Biochemist: How does a nanobody grip a largely greasy helix with an acidic residue at one end and a strand alongside? That is the problem posed by this DUF1659 domain-containing protein from Clostridium.

The target sequence is: MAISSIKTSSSVLLTYKDGVNSKGEAIYKNQRFSKIKVVAKDEDVYSIAGAMANLLMNDVTEITREDKSKLIEA

The starting nanobody is: QVQLVESGGGLVQAGGSLRLSCAASGYISSYPVIGWFRQAPGKEREGVAAMNLDTGTILYADSVKGRFTISRDKGKNTVYLQMDSLKPEDTATYYCAAPKDYNSRRRDAQWGQGTQVTVSS

A model of the two together, with the target as the first chain:
């Protein structure tokens, strides 16, 4: 049995600091941006997502790329 | 240096469409990313969509994917935001911005003055 995968979508997840709790520990939240072409280079995705994040949030700590693939039997 | 002017806002019924324009004059070639942002009264500014003008890479906030389309007219130095299937929740002042340096934590950007979009139920 041969199984292949086809990348069907790409998105990016921004993790940012959204305040502190009553103990002074950072609260983290995520925002997701979607509809990135699957062939987009990681450097380009990082740059455009980072540019957006720097204008919106004070403390972006992580940028994560998420790709989905469809698995099919060849 | 680049100057950005938004236009195309207005009042529209839910389910309707609007097309926003972000006209750039000056030195747009030094600003590889143009982003659309919005802010409703009493809420924080949020990102809507962005495009890398050199590579064509686009991203959309999940709240607008499938309804909004960012595009450009390279000959006119204009970036568009086509907004379809509008909802009352889309009501906001919409801004375009050109960050000065996408590789740093600088918060410098050229911002337009904004255009109001109001979606009635």
């Amino acid at each position: 049995m041969a199984i292949s995968s086809i990348k069907t979508s790409s998105s990016v997840l921004l993790t940012y600091k959204d305040g502190v709790n009553s103990k002074g520990e950072a609260i983290y939240k995520n925002q997701r941006f979607s509809k990135i072409k699957v062939v987009a280079k990681d450097e380009d995705v990082y740059s455009i997502a980072g540019a957006m994040a720097n204008l919106l949030m004070n403390d972006v700590t992580e940028i994560t790329r998420e790709d989905k693939s469809k698995l099919i039997e060849a | 240096q680049v100057q950005l002017v938004e236009s195309g806002g207005g009042l529209v019924q839910a389910g309707g469409s609007l097309r926003l324009s972000c006209a750039a004059s000056g030195y747009i070639s030094s600003y590889p990313v143009i982003g659309w942002f919005r802010q409703a009264p009493g809420k924080e500014r949020e990102g809507v969509a962005a495009m890398n003008l050199d590579t064509g890479t686009i991203l959309y906030a999940d709240s607008v994917k499938g309804r909004f389309t960012i595009s450009r007219d390279k000959g006119k130095n204009t970036v568009y935001l086509q907004m379809d299937s509008l909802k009352p929740e889309d009501t906001a002042t919409y801004y375009c911005a050109a960050p000065k340096d996408y590789n740093s934590r600088r918060r410098d950007a050229q911002w337009g003055q904004g255009t109001q979009v109001t979606v009635s139920s």

Structural biologist: Every structure and outcome here is a computational prediction, not an assay result. Numbering is sequential along each chain, not an antibody scheme, and substitutions always belong to the binder.

Initially, the binder's framework and CDR3 cover the target's helix around M52, L55 and L56. In CDR2, N52, T55 and T57 hydrogen-bond to target D44. Binder Y60 pairs its backbone with target S34, and binder D62 forms a salt bridge with target R32.

Biochemist: Suppose I claim that V33I, in CDR1, would impair recognition of the target. True?

Structural biologist: Not true; predicted recognition improves. Valine only grazes target I48 and A51, whereas isoleucine packs against I48. Its extra carbon probably closes a hydrophobic gap, although binder L59 loses contact with target M52. This becomes the running best.

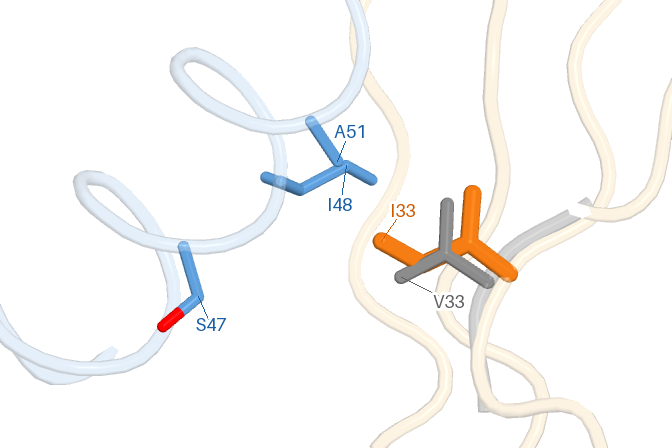
V33I beside target S47, I48 and A51, with the old side chain gray, the new one orange and target residues blue. The close-ups each come from a single predicted structure, whose polar contacts are dashed; only those that persist from model to model count as bonds in the text.

Biochemist: Assuming the R105F variant were built, would it beat the running best?

Structural biologist: Probably not; they're predicted to be even. This CDR3 arginine skims target N54, L55 and M57, and phenylalanine skims only N54. Neither charge nor ring seems to find much to hold, so arginine stays.

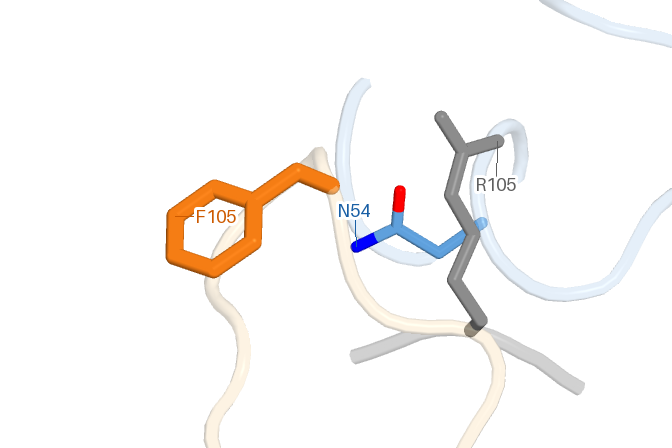
R105F near target N54, with the old binder laid onto the new pose.

Biochemist: Will I58L with R105G let the binder engage the target more strongly?

Structural biologist: No, about as strongly in the prediction, so neither is kept. Either isomer at CDR2 position 58 merely brushes target K35 and I36. Glycine 105 has no lasting contact, and binder L59 regains target M52. Both substituted positions appear peripheral.

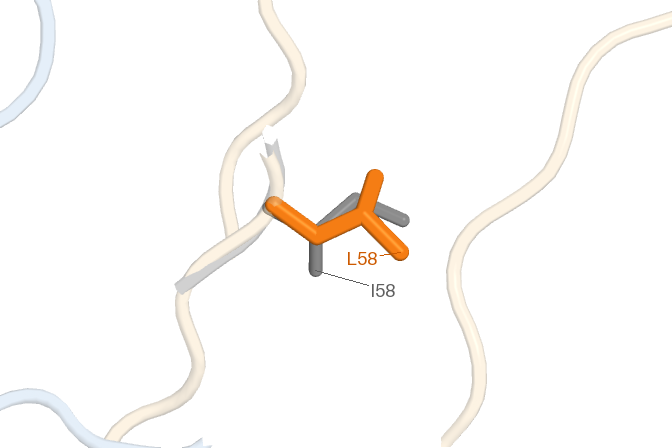
I58L, with no target residue close enough to be drawn.

Biochemist: Does pairing I33F with G35V in CDR1 hurt binding?

Structural biologist: No, predicted binding is essentially unchanged. Phenylalanine extends beyond target I48 to S47 and A51. Glycine barely reaches target M52, while valine packs against A51, M52 and L55. But binder F37 loses target M52 and L56, and binder A50 loses M52. Gains and losses may cancel, and the running best stands.

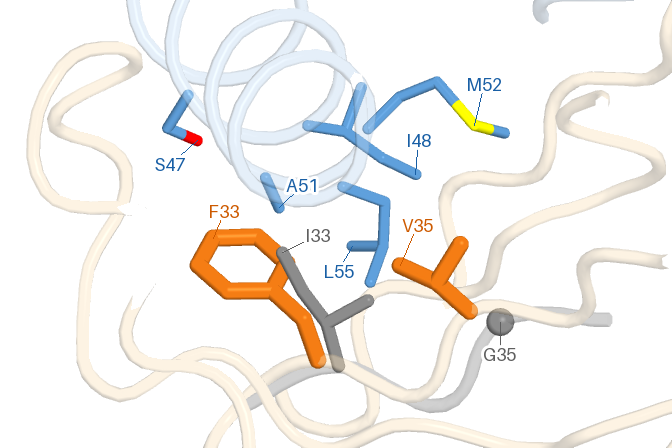
I33F and G35V with target S47, I48, A51, M52 and L55.

Biochemist: Then I33F alone would impair recognition. True?

Structural biologist: Not true; modelled recognition stays steady. The ring keeps target I48 and adds A51, while binder R105 gains a hydrogen bond to target N54. Isoleucine apparently supplies enough hydrophobic reach already, and it stays.

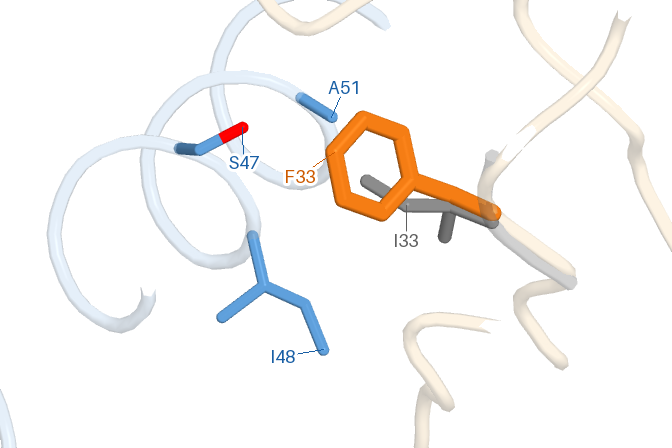
I33F beside target S47, I48 and A51.

Biochemist: Would a variant with N52R in CDR2 and Y102P in CDR3 beat the running best?

Structural biologist: Probably not; it's predicted to fall short, and is set aside. Arginine replaces asparagine's hydrogen bond to target D44 with a salt bridge, also reaching S47 and I48. Proline, however, gives up tyrosine's packing on target S47 and its backbone hydrogen bond to N54. That loss could outweigh the charge pair, but the trial cannot separate them.

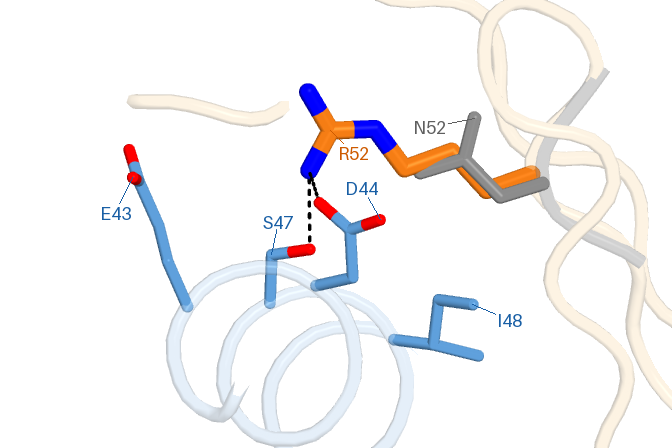
N52R with target E43, D44, S47 and I48.

Biochemist: Will G35N make the binder engage more strongly?

Structural biologist: No, about as strongly, by the prediction. Asparagine packs on target L55, where glycine just grazed M52, and binder Y31 gains hydrogen bonds to the helix backbone. Meanwhile, binder A50 loses target M52 and binder P99 loses target L55. It looks like an even trade, so glycine remains.

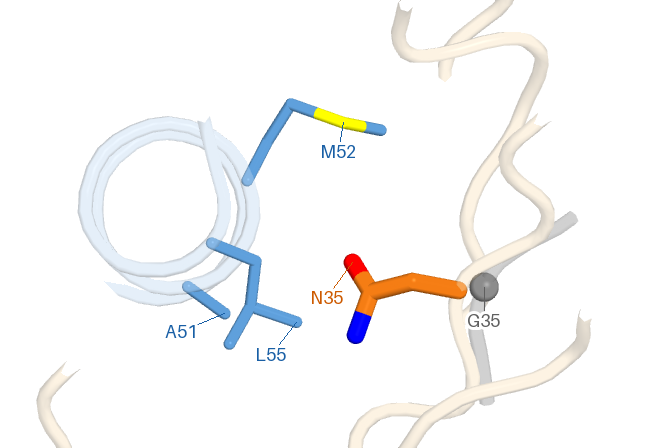
G35N near target A51, M52 and L55.

Biochemist: Does T57S, in CDR2, hurt binding?

Structural biologist: Yes, it hurts predicted binding. Serine keeps the hydrogen bond to target D44 but loses threonine's packing against that residue. The missing methyl probably fills space and helps orient the hydroxyl, so threonine stays.

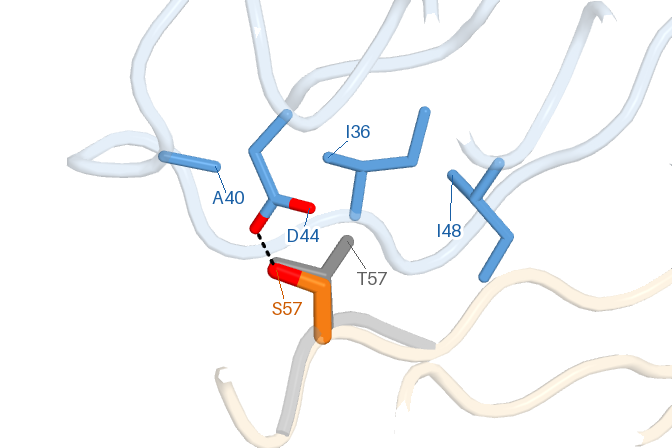
T57S with target I36, A40, D44 and I48.

Biochemist: G35Q combined with A50G in CDR2 would impair recognition. True?

Structural biologist: Not true; computed recognition holds steady. Glutamine goes beyond glycine's faint touch, packing on target M52 and hydrogen-bonding to the backbone of I48. Removing the methyl at binder position 50 leaves only glancing contact with those same residues. One change may offset the other, and neither is carried forward.

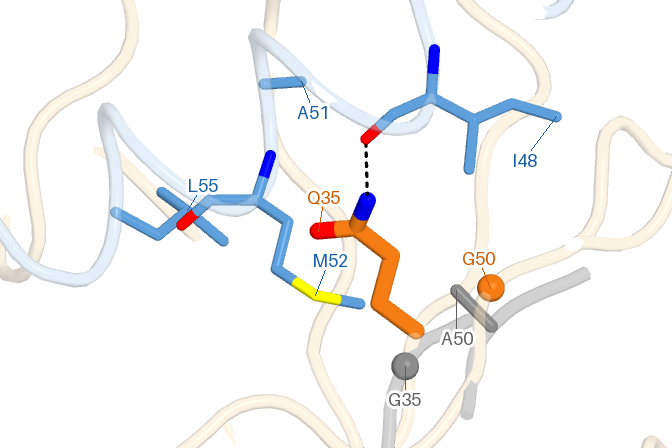
G35Q and A50G with target I48, A51, M52 and L55.

Biochemist: If N103V were built, would it beat the running best?

Structural biologist: Probably not; the prediction has them level. This CDR3 asparagine hardly touches target N54, and valine makes no persistent contact. There seems little to lose or gain, and asparagine remains.

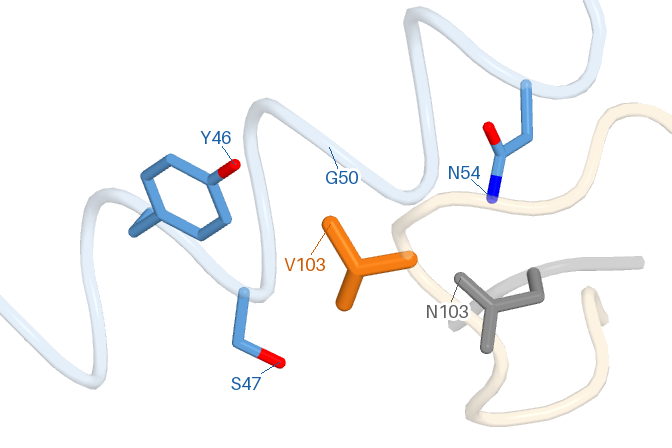
N103V with target Y46, S47, G50 and N54.

Biochemist: Will L59G in CDR2, together with Y102F, give stronger engagement?

Structural biologist: No, weaker in the prediction, so both are dropped. Leucine sits among target F33, I36, I48 and A49, between strand and helix. Glycine leaves only faint contacts there, and binder A61 loses target F33 too. Phenylalanine 102 keeps the backbone bond to target N54 while shifting from S47 to Y46 and G50. The emptied hydrophobic pocket is the likelier cause, though it isn't isolated.

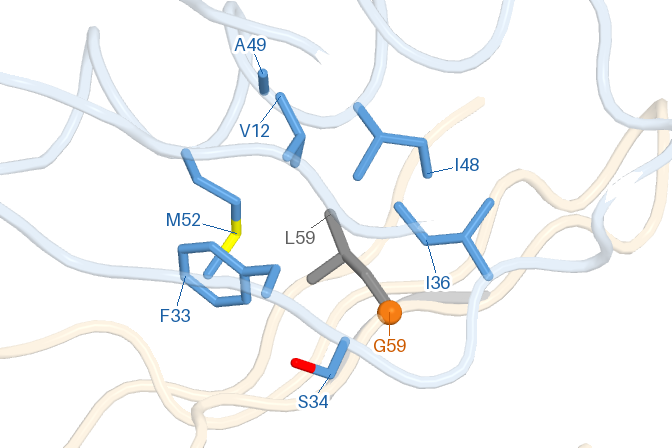
L59G with target V12, F33, I36, I48, A49 and M52.

Biochemist: Does N52H with I58M hurt binding?

Structural biologist: No, modelled binding is essentially the same. Histidine loses asparagine's hydrogen bond to target D44 and only skims the helix. Methionine, like isoleucine, brushes target K35 and I36, and now K37. The contacts don't explain why losing that bond is tolerated. The running best is unchanged.

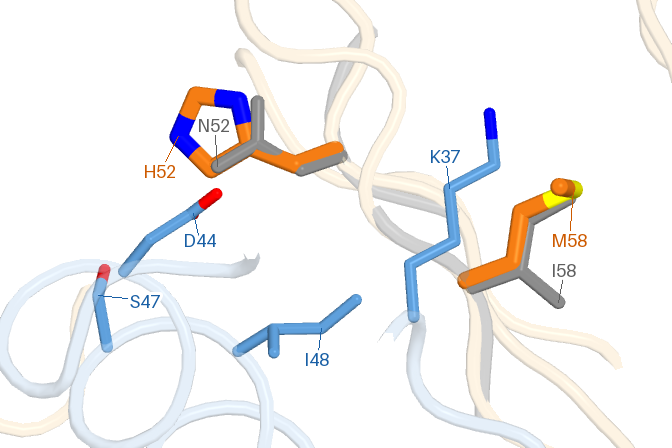
N52H and I58M with target K37, D44, S47 and I48.

Biochemist: S104T, in CDR3, would impair recognition. True?

Structural biologist: Not true; predicted recognition stays level. Both side chains barely meet target N54 and L55, so the added methyl seems to have nothing to fill. Binder R106 gains a hydrogen bond to the backbone of target L56, without evident benefit. Serine stays.

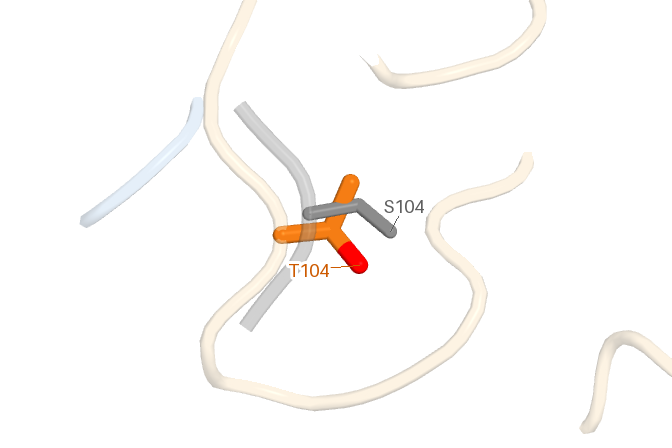
S104T, with no target residue near enough to be drawn.

Biochemist: Assuming N52K and S104L were combined, would that beat the running best?

Structural biologist: Probably not; it's expected to fall short, and isn't kept. Lysine swaps the hydrogen bond to target D44 for a salt bridge and packs on I48. Leucine, unlike serine, packs on target G50 and N54. Yet binder A50 loses target I48, and binder Y60 loses its packing on target K35. Burying a long, charged side chain may be costly, which would also fit N52R, but neither appears alone.

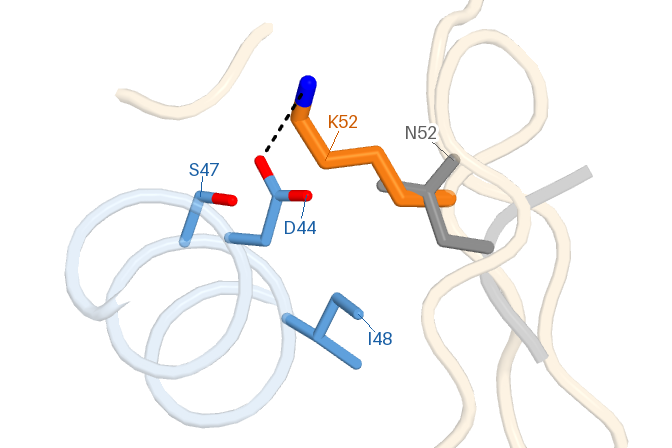
N52K beside target D44, S47 and I48.

Biochemist: Will D54S and L59M, both in CDR2, let the binder engage more strongly?

Structural biologist: Yes, more strongly in the prediction, and the pair joins the running best. Neither residue at binder position 54 has a stable target contact. Methionine keeps leucine's contacts with target F33, I36 and I48, and trades A49 for V12. Binder N52 and T57 also gain target I48, while binder A50 loses it. A flexible side chain may fit the pocket better, but removing a negative charge from the loop facing target D44 could also help.

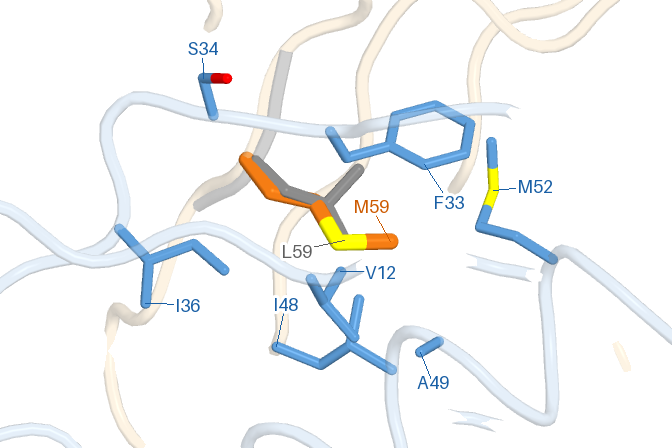
L59M with target V12, F33, I36, I48, A49 and M52.

Biochemist: Do P99A and A109G, in CDR3, hurt binding?

Structural biologist: No, together they help predicted binding, and both are carried forward. Alanine 99 keeps proline's contact with target L55 but loses A51, and glycine 109 only grazes the L55 that alanine packed against. Elsewhere, binder A97 gains target L55, binder M59 reaches target V45, and binder Y102 makes a backbone hydrogen bond to target S47. Perhaps a less bulky, less rigid loop settles better, though neither substitution can take the credit alone.

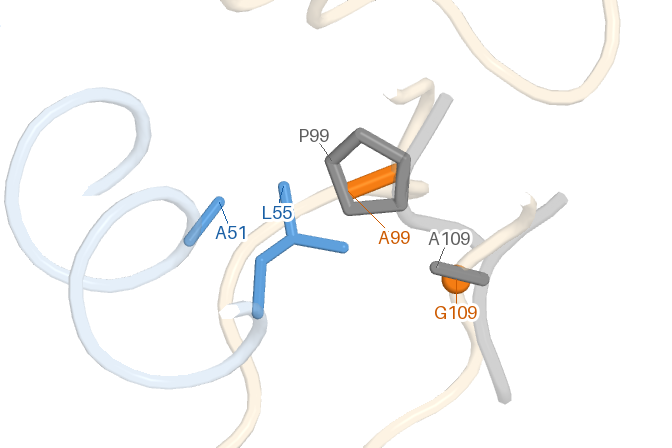
P99A and A109G near target A51 and L55.

Biochemist: T57P with I58P would impair recognition. True?

Structural biologist: True, predicted recognition is severely impaired, so the pair is rejected. Proline 57 packs on target A40 and I48 but lacks threonine's hydrogen bond to D44, and binder N52 loses its bond to D44 as well. Position 58 still only brushes target K35 and I36. Adjacent prolines may distort CDR2, beyond the cost of the missing hydroxyl.

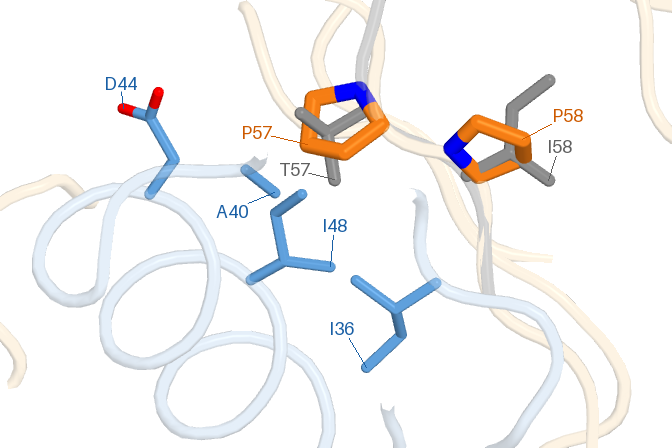
T57P and I58P with target I36, A40, D44 and I48.

Biochemist: Which design comes out best overall?

Structural biologist: The one carrying V33I, D54S, L59M, P99A and A109G. It is predicted to bind far better than the start, with a confidently modelled interface.

Its sequence is: QVQLVESGGGLVQAGGSLRLSCAASGYISSYPIIGWFRQAPGKEREGVAAMNLSTGTIMYADSVKGRFTISRDKGKNTVYLQMDSLKPEDTATYYCAAAKDYNSRRRDGQWGQGTQVTVSS

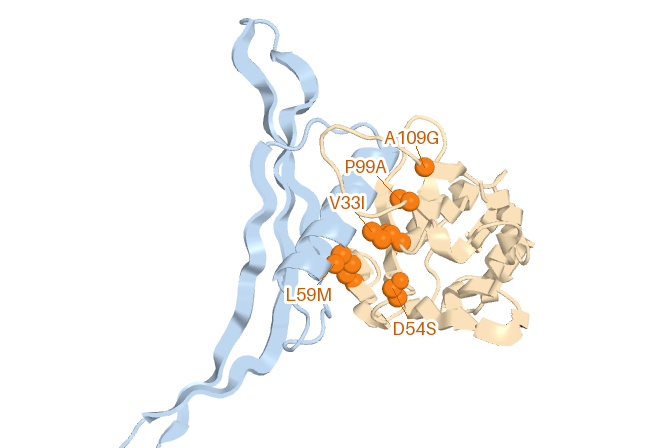
The whole final complex, with the target pale blue, the binder pale orange and side chains that differ from the start as orange spheres.

Biochemist: So what does this target want from a binder?

Structural biologist: The predictions favor hydrophobic side chains that fit the helix and the pocket beside it. Binder position 33 suits isoleucine against target I48, with phenylalanine no better. Position 59 suits a long nonpolar residue against target V12, F33, I36, V45 and I48, with methionine favored alongside serine at 54. Binder F37 and W111 cover target L55, while Y60 and D62 hold the strand, though these are never varied.

Around target D44, the predictions favor the binder's compact, neutral hydrogen-bond donors, N52, T55 and T57, with threonine's methyl mattering at 57. In CDR3, they favor small residues at 99 and 109 together, while Y102 lies along the helix.

Extra bulk at binder position 35 brings no predicted gain, and 58 and 103 to 105 offer little. Avoid serine at 57 and especially prolines at 57 and 58 together. Be wary, too, of long positive side chains at 52, glycine at 59 and proline at 102, each of which appears only in a pair predicted to weaken binding.